# Substitutions in a minibinder against molybdenum cofactor guanylyltransferase

The target is bacterial molybdenum cofactor guanylyltransferase, possibly a single domain of it.

Target sequence: MPQDLAILLLAAGASSRMRGGDKLLEDISGRPLLTHLIREARATTLPVWVTLPALDHPRAAAASDARRVVVPDAAEGMAASIRRGVAALPATTQGVLLLPADMPELTCDSFLALADRFDGPEGPILRATGTDADGEIRPGHPVLFPHRCFAALTALRGDTGARAVLQGERVQLVPLPAAQALTDLDTPEAWSAWRHRQSQT

Starting minibinder, 76 residues: MKKKKLEDLSPEELKELQDIIDTYYYGAPKSEIKNIARLILKLAHNGHVNLSPEDAAKIEKIIDYGDGYDDDNDKI

Computed backbone of the complex, before any changes:
Amino acid sequence: MPQDLAILLLAAGASSRMRGGDKLLEDISGRPLLTHLIREARATTLPVWVTLPALDHPRAAAASDARRVVVPDAAEGMAASIRRGVAALPATTQGVLLLPADMPELTCDSFLALADRFDGPEGPILRATGTDADGEIRPGHPVLFPHRCFAALTALRGDTGARAVLQGERVQLVPLPAAQALTDLDTPEAWSAWRHRQSQT
Amino acid sequence: MKKKKLEDLSPEELKELQDIIDTYYYGAPKSEIKNIARLILKLAHNGHVNLSPEDAAKIEKIIDYGDGYDDDNDKI
């Protein structure tokens, strides 16, 4: 098992594109999406961290099996969630697998595909790729940031996200099966389409 | 038919391209190496991969040279 890696799920954002409800609490096979993804992440045996808007938020119960990080300034955008999540990691952490929490197709093996290729705290960033419905290979999530990136991650501000950290860095692409690295469920239409595909044999 | 995909590149060009691509993409199949090289250039343009200027120039020379080697170069 790679030591000193952590998985950080970003779950502090508003679910505004759902136009009601909370995408991370929608049911997948009898569990909230957030709970489902935490279970897949925990199957790696790596420490699992989740950012949340508040400890009294409904997501907090869905995330009870993860180490929870409150992001009081979540309204700033994704940068606040990344900044606070990375800042909460133990000082011994040598790398972090970073991803949004609305990705239902990632599995334990998805996280291990990147973790097994981790080349130490000074190594390249590893970014998952997937194949979209048109057969195009596209970059996606998770992204594994070695420790050398943590200063840049904790310096993020505004709504730039982690993409800014990728510029000027060594990045290696790691293919995941099918659209695992690409599929996110952030609208009712995305949920409906995804559930339809799951019902087909 | 897309003839000349593999014939567009000499064995030396294919190996050079593979060696470059292996530093950016795990498990690139040899049969797809030109297409993956084009992907790497596209991703570098979009900021998703930091492709060194030296590697970019080598890829562009091989890919553009292969395009300049198309069917009309061989009179076939």
């Amino acid at each position: 098992m790679p030591q000193d890696l952590a998985i950080l799920l970003l779950a502090a954002g508003a679910s505004s594109r759902m136009r009601g409800g909370d995408k991370l609490l929608e049911d997948i096979s009898g569990r909230p999406l957030l709970t489902h993804l935490i279970r897949e992440a925990r199957a790696t045996t790596l420490p699992v961290w989740v950012t949340l808007p508040a400890l009294d938020h409904p997501r907090a119960a869905a995330a009870s099996d993860a180490r929870r990080v409150v992001v009081p300034d979540a309204a700033e955008g994704m940068a606040a969630s990344i900044r606070r999540g990375v800042a909460a990691l133990p000082a011994t952490t040598q790398g972090v697998l970073l991803l949004p929490a609305d990705m239902p197709e990632l599995t334990c093996d998805s996280f291990l595909a990147l973790a097994d290729r981790f080349d130490g705290p000074e190594g390249p960033i590893l970014r998952a790729t997937g194949t979209d419905a048109d057969g195009e290979i596209r970059p996606g999530h998770p992204v594994l940031f070695p420790h050398r990136c943590f200063a840049a991650l904790t310096a993020l501000r505004g709504d730039t996200g982690a993409r800014a950290v990728l510029q000027g860095e060594r990045v290696q692409l790691v293919p995941l099966p099918a659209a695992q690295a690409l599929t996110d469920l952030d609208t009712p239409e995305a949920w409906s389409a995804w559930r339809h595909r799951q019902s087909q044999t | 038919m897309k003839k000349k995909k593999l014939e567009d590149l000499s064995p030396e060009e294919l190996k050079e391209l593979q060696d470059i691509i292996d530093t950016y993409y795990y498990g690139a199949p040899k049969s797809e190496i030109k297409n993956i090289a084009r992907l790497i250039l596209k991703l570098a343009h979009n900021g998703h991969v930091n492709l060194s200027p030296e590697d970019a120039a080598k890829i562009e020379k091989i890919i553009d040279y292969g395009d300049g080697y198309d069917d009309d170069n061989d009179k076939i």

The site centres on the target strand running from Val171 to Pro175 and the preceding loop, Gln167 to Arg170. Nearby, the target presents Thr129, Ile137 and Pro139 on strands and Arg117, Arg163 and Leu166 on helices.

All structures and binding effects here are computed, not measured. Each design is made from, and compared with, the best so far, called the incumbent. Substituted residues always belong to the binder.

1. Glutamine goes in place of Tyr26, a loop residue that lies against target Arg117, Gln172 and Val174, hydrogen-bonds to Gln172 and pairs backbones with Leu173. The design underperforms the starting sequence in silico. No reliable pose emerges, but glutamine probably lacks the broad packing surface of the ring.

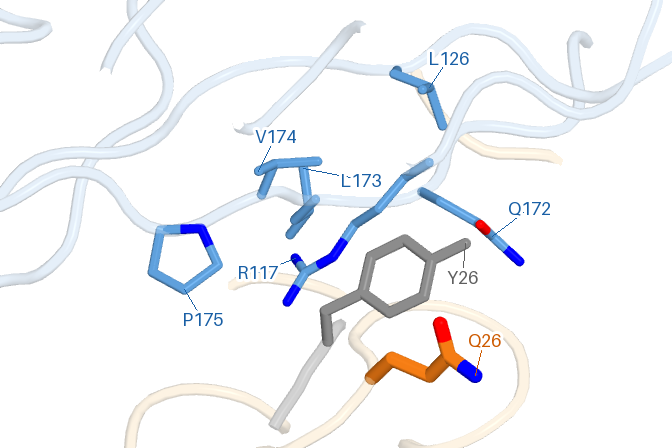
Glutamine (orange) in place of Tyr26 (gray), with target residues including Arg117, Gln172 and Val174 (blue). Throughout, dashed lines are the polar contacts of just the one model drawn; the text counts only contacts that most of the models share.

2. This design has histidine in place of Tyr25, which reaches from the same loop to target Ile137, Leu173 and Pro175. The substitution is predicted to weaken binding. Its contacts are uncertain, though a smaller, more polar ring plausibly covers this hydrophobic patch less well.

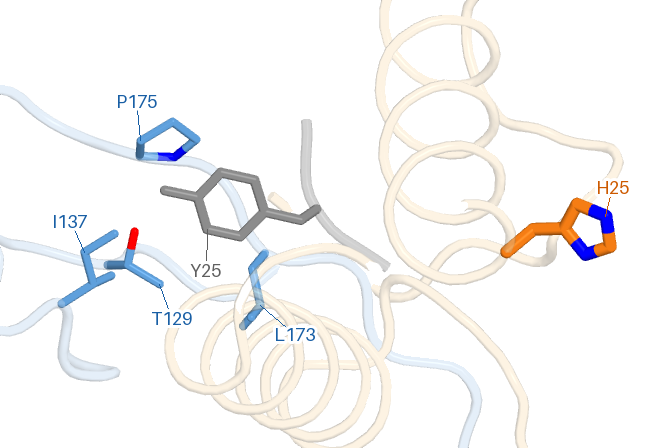
Histidine in place of Tyr25, overlaid on the earlier pose, with target Thr129, Ile137, Leu173 and Pro175.

3. Histidine stands in place of Asn50, a loop residue that touches target Gly168 and Glu169 and hydrogen-bonds to the latter's backbone. The design outperforms the incumbent in silico and replaces it. His50 keeps the same neighbours and bonds backbone to backbone with Glu169, which may seat the two loops together more securely.

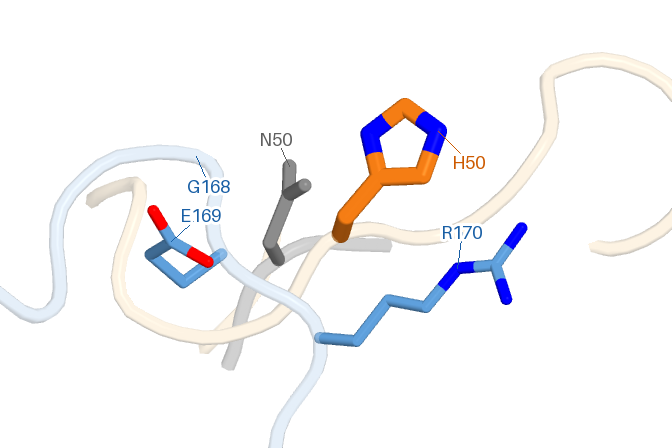
Histidine in place of Asn50, with target Gly168, Glu169 and Arg170.

4. In the second helix, phenylalanine goes in place of Ile40, which only grazes target Leu173. Predicted binding weakens sharply. The complex cannot be modelled with confidence; perhaps the bulky ring crowds the interface or the binder's own core.

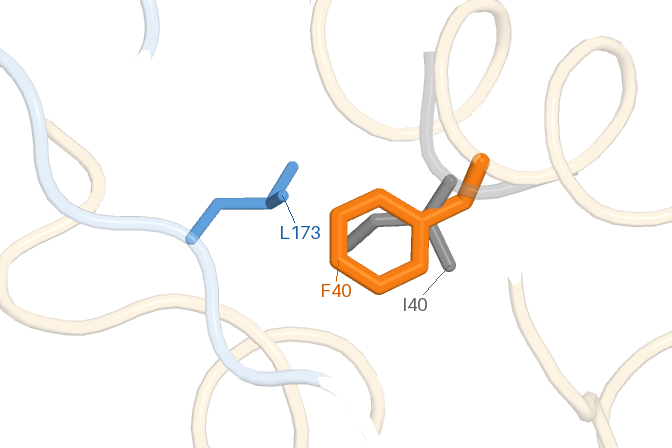
Phenylalanine in place of Ile40, with target Leu173.

5. Arginine appears in place of Tyr24, a first-helix residue whose backbone hydrogen-bonds to that of target Leu173. The design underperforms by a wide margin in silico and has no dependable pose. Arginine could make the same backbone bond, so that contact does not explain the loss.

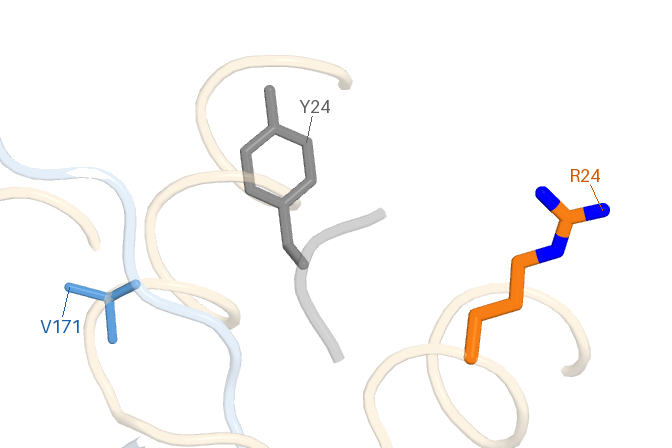
Arginine in place of Tyr24, overlaid on the earlier pose, with target Val171.

6. Glutamine goes in place of Asp72, a loop residue that forms a salt bridge with target Arg163. Predicted binding is essentially unchanged, and the incumbent stays. Gln72 has no lasting partner. The binder also loses Gly47's backbone bond to target Gln167, His50's packing against Glu169 and Lys75's salt bridge to Asp186. A new hydrogen bond from the backbone of binder Asn46 to target Gln167 may partly compensate.

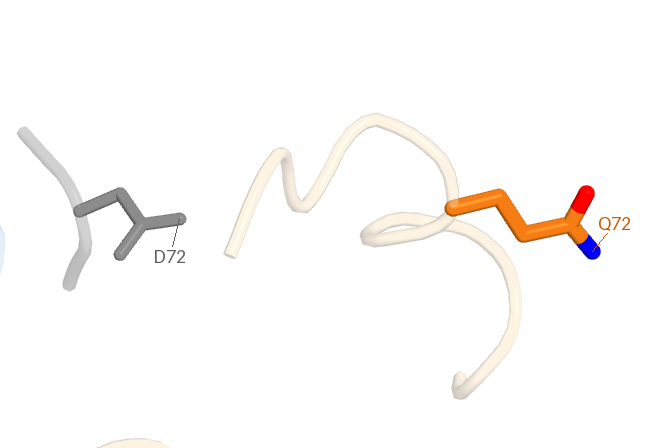
Glutamine in place of Asp72, with the earlier binder overlaid on the new pose and no target residue nearby.

7. The second helix takes valine in place of Leu43, which rests on target Pro139 and Leu173. In silico, the design underperforms. Its placement is uncertain, but valine may be too short to reach these hydrophobic partners, and it generally suits helices less well.

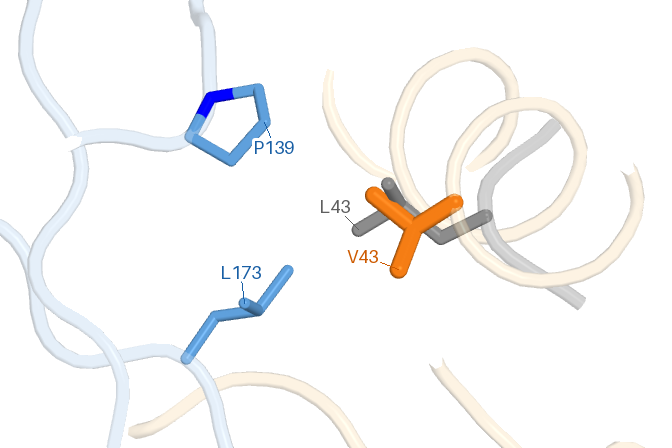
Valine in place of Leu43, with target Pro139 and Leu173.

8. Glutamate stands in place of Tyr25, which in this incumbent hydrogen-bonds to target Thr129 and lies against it, Ile137, Leu173 and Pro175. The substitution is predicted to weaken binding greatly. No trustworthy pose results; a likely cost is putting a charge against a mostly nonpolar surface.

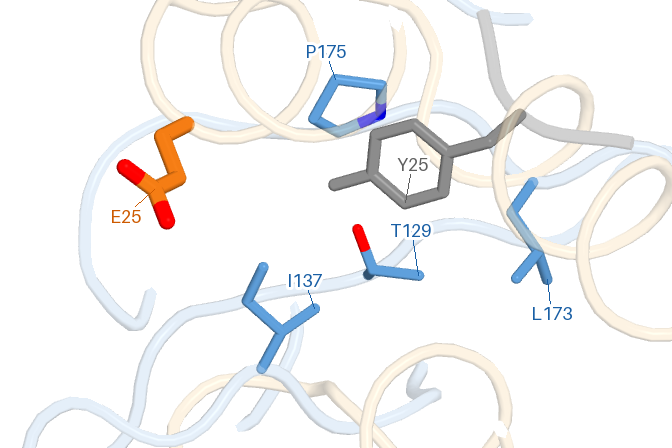
Glutamate in place of Tyr25, overlaid on the earlier pose, with target Thr129, Ile137, Leu173 and Pro175.

9. Leucine goes in place of His48, a loop residue leaning on target Arg163. The design outperforms in silico and becomes the incumbent, retaining His50. Leu48 touches target Leu166 as well as Arg163, whose long stem offers nonpolar surface. This hydrophobic fit apparently outweighs losing binder Leu39's contact with target Leu173 and binder Gly47's backbone bond to Gln167.

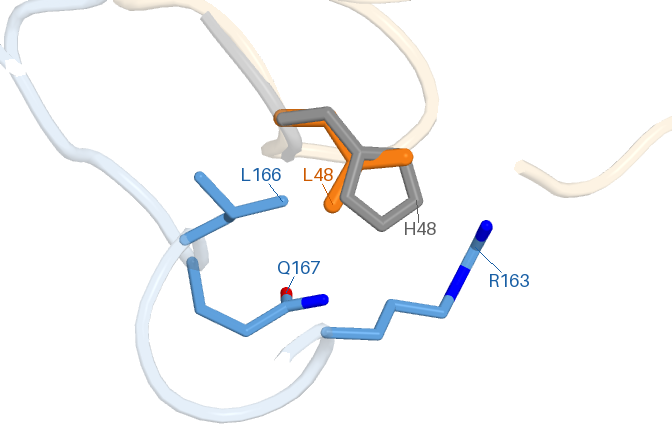
Leucine in place of His48, with target Arg163, Leu166 and Gln167.

10. This design carries glutamine in place of Tyr25, whose target partners remain Thr129, Ile137, Leu173 and Pro175. It underperforms heavily in silico, with no clear pose. Since glutamine is neutral, charge alone is unlikely to explain the glutamate result. Losing the ring fits both, and also fits histidine's milder penalty.

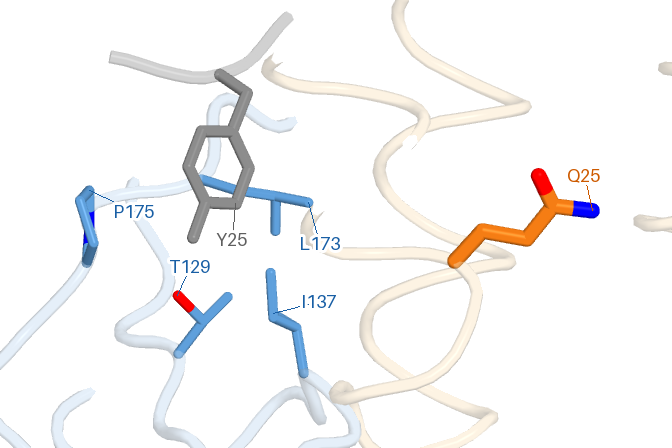
Glutamine in place of Tyr25, overlaid on the earlier pose, with target Thr129, Ile137, Leu173 and Pro175.

11. Tyrosine in place of Met1 comes with histidine in place of Tyr26. The terminal methionine has no consistent target contact, whereas Tyr26 engages target Arg117, Gln172, Leu173 and Val174. Together they are predicted to weaken binding severely. The new contacts are unresolved. Position 26 is the likelier cause, given design 1, but neither substitution is tested alone.

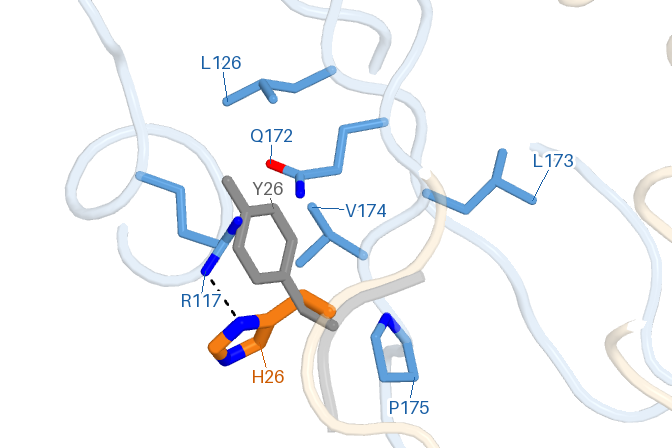
Histidine in place of Tyr26, with target Arg117, Gln172, Leu173 and Val174.

12. Valine goes in place of Leu48, which sits against target Arg163 and Leu166. Computed binding is much weaker, and the pose is uncertain. Hydrophobicity alone seems insufficient here: valine is shorter and branches closer to the backbone, so it may fail to span both partners.

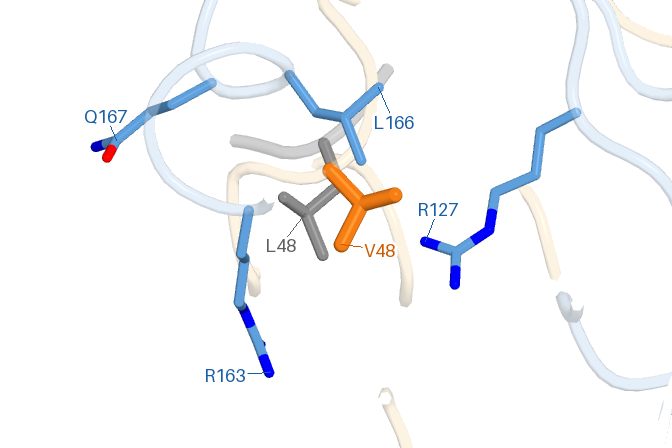
Valine in place of Leu48, with target Arg127, Arg163, Leu166 and Gln167.

13. Serine in place of Gly47 accompanies glutamate in place of Ile76. The loop glycine pairs backbones with target Gly168, while the terminal isoleucine brushes Arg163. The design underperforms badly in silico and yields no reliable complex. The loop may need a backbone shape that favors glycine, although the two effects cannot be separated.

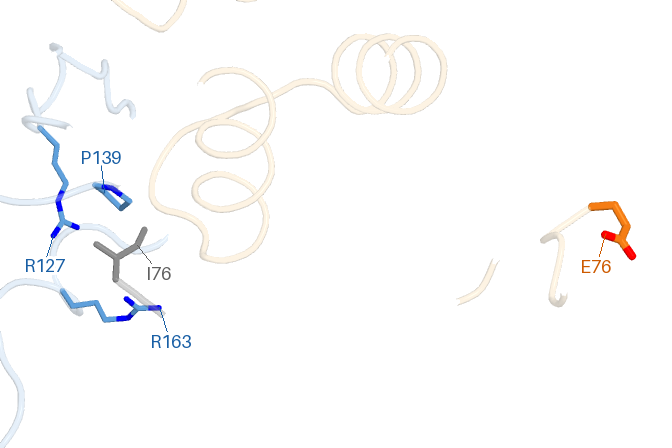
Glutamate in place of Ile76, overlaid on the earlier pose, with target Arg127, Pro139 and Arg163.

14. One loop takes both proline in place of Val49 and lysine in place of His50. Val49 touches target Val171; His50 meets Gly168 and Glu169 and shares a backbone bond with the latter. The pair is predicted to weaken binding greatly. With no firm pose, the cause remains open: proline may distort the loop, lysine may fit poorly, or both.

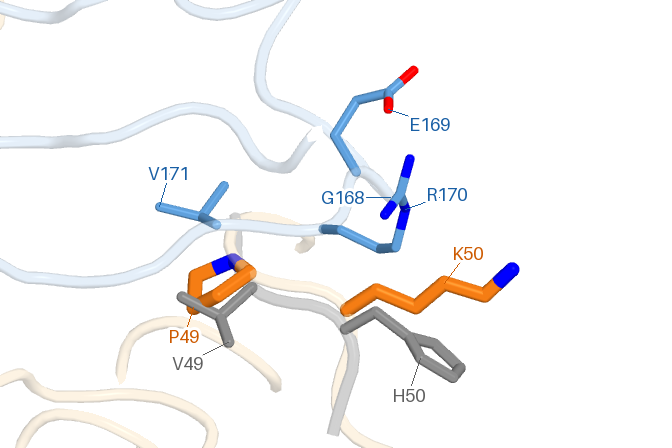
Proline in place of Val49 and lysine in place of His50, with target Gly168 through Val171.

15. Tyrosine goes in place of Ile76, the last residue, which makes only glancing contact with target Arg163. This design underperforms the incumbent in silico. Tyr76 finds no stable partner on the target, and so small a change in contacts does little to explain the result.

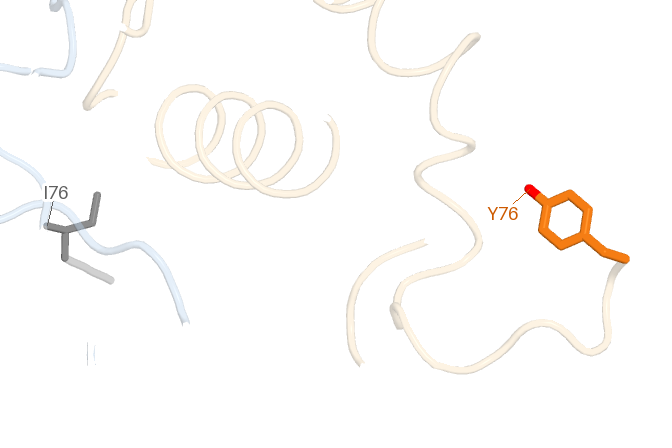
Tyrosine in place of Ile76, with the earlier binder overlaid on the new pose and no target residue nearby.

16. Lysine in place of Thr23 joins leucine in place of Val49. Thr23, in the first helix, skims target Gln172, and Val49 rests on Val171. The design outperforms by a wide margin in silico, and both substitutions pass into the new incumbent. Lys23 still only skims Gln172, while Leu49 reaches target Leu173 as well as Val171. The added hydrophobic packing is a plausible reason, but neither substitution can be credited alone.

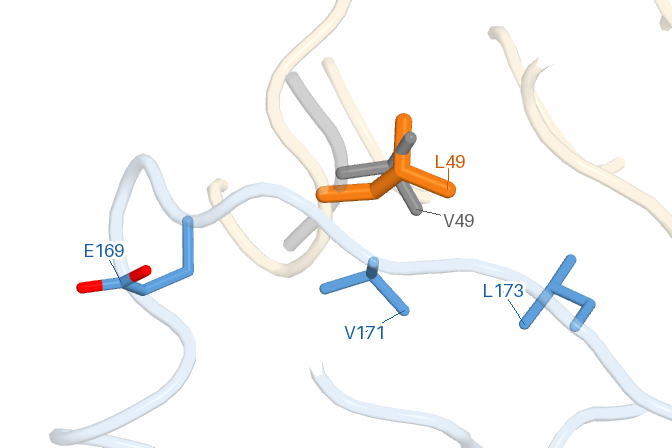
Leucine in place of Val49, with target Glu169, Val171 and Leu173.

17. Threonine stands in place of Tyr24, which still bonds backbone to backbone with target Leu173. Predicted binding weakens steeply, and no convincing pose forms. As with arginine, the contacts offer no explanation; the tyrosine side chain may help hold the binder's backbone in position.

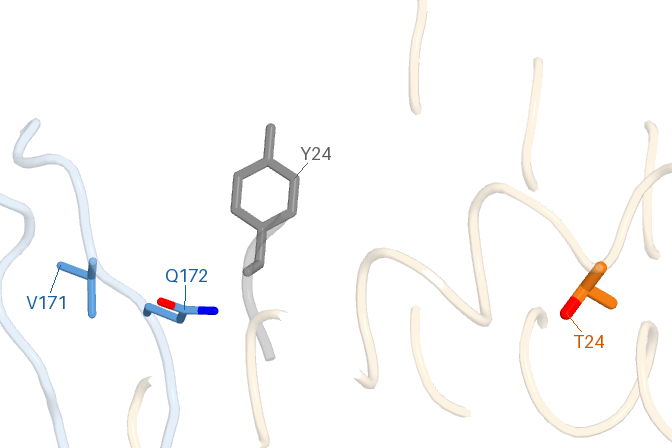
Threonine in place of Tyr24, overlaid on the earlier pose, with target Val171 and Gln172.

Design 16 is the best overall, far outperforming the start in silico with a confidently modelled interface. It carries lysine in place of Thr23, leucine in place of both His48 and Val49, and histidine in place of Asn50.

Final sequence: MKKKKLEDLSPEELKELQDIIDKYYYGAPKSEIKNIARLILKLAHNGLLHLSPEDAAKIEKIIDYGDGYDDDNDKI

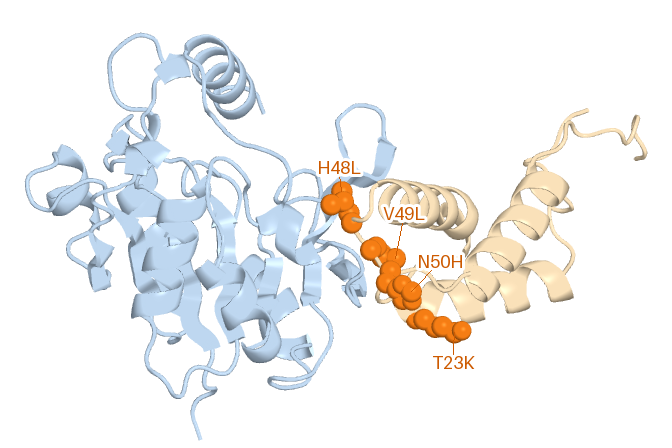
The final complex, with the target pale blue, the binder pale orange and side chains that differ from the start as orange spheres.

The predictions favor a binder that pairs with this target's backbone and covers the nonpolar surface beside it. Binder Tyr24 and Tyr26 bond to the backbone of target Leu173, while binder Gly47 and His50 do likewise with Gly168 and Glu169. Tyrosine is preferred over every alternative tried at binder positions 24 to 26, with Tyr25 covering target Ile137, Leu173 and Pro175 and hydrogen-bonding to Thr129.

Elsewhere, the models favor histidine over asparagine at binder position 50, and hydrophobic side chains with leucine's reach: at 43 against target Pro139 and Leu173, at 48 against Arg163 and Leu166, and at 49, tested only alongside Lys23, against Val171 and Leu173. They argue against valine at binder positions 43 or 48, phenylalanine at 40 and tyrosine at 76, and less certainly against replacing Gly47 or putting proline at 49. The salt bridge from binder Asp72 appears dispensable.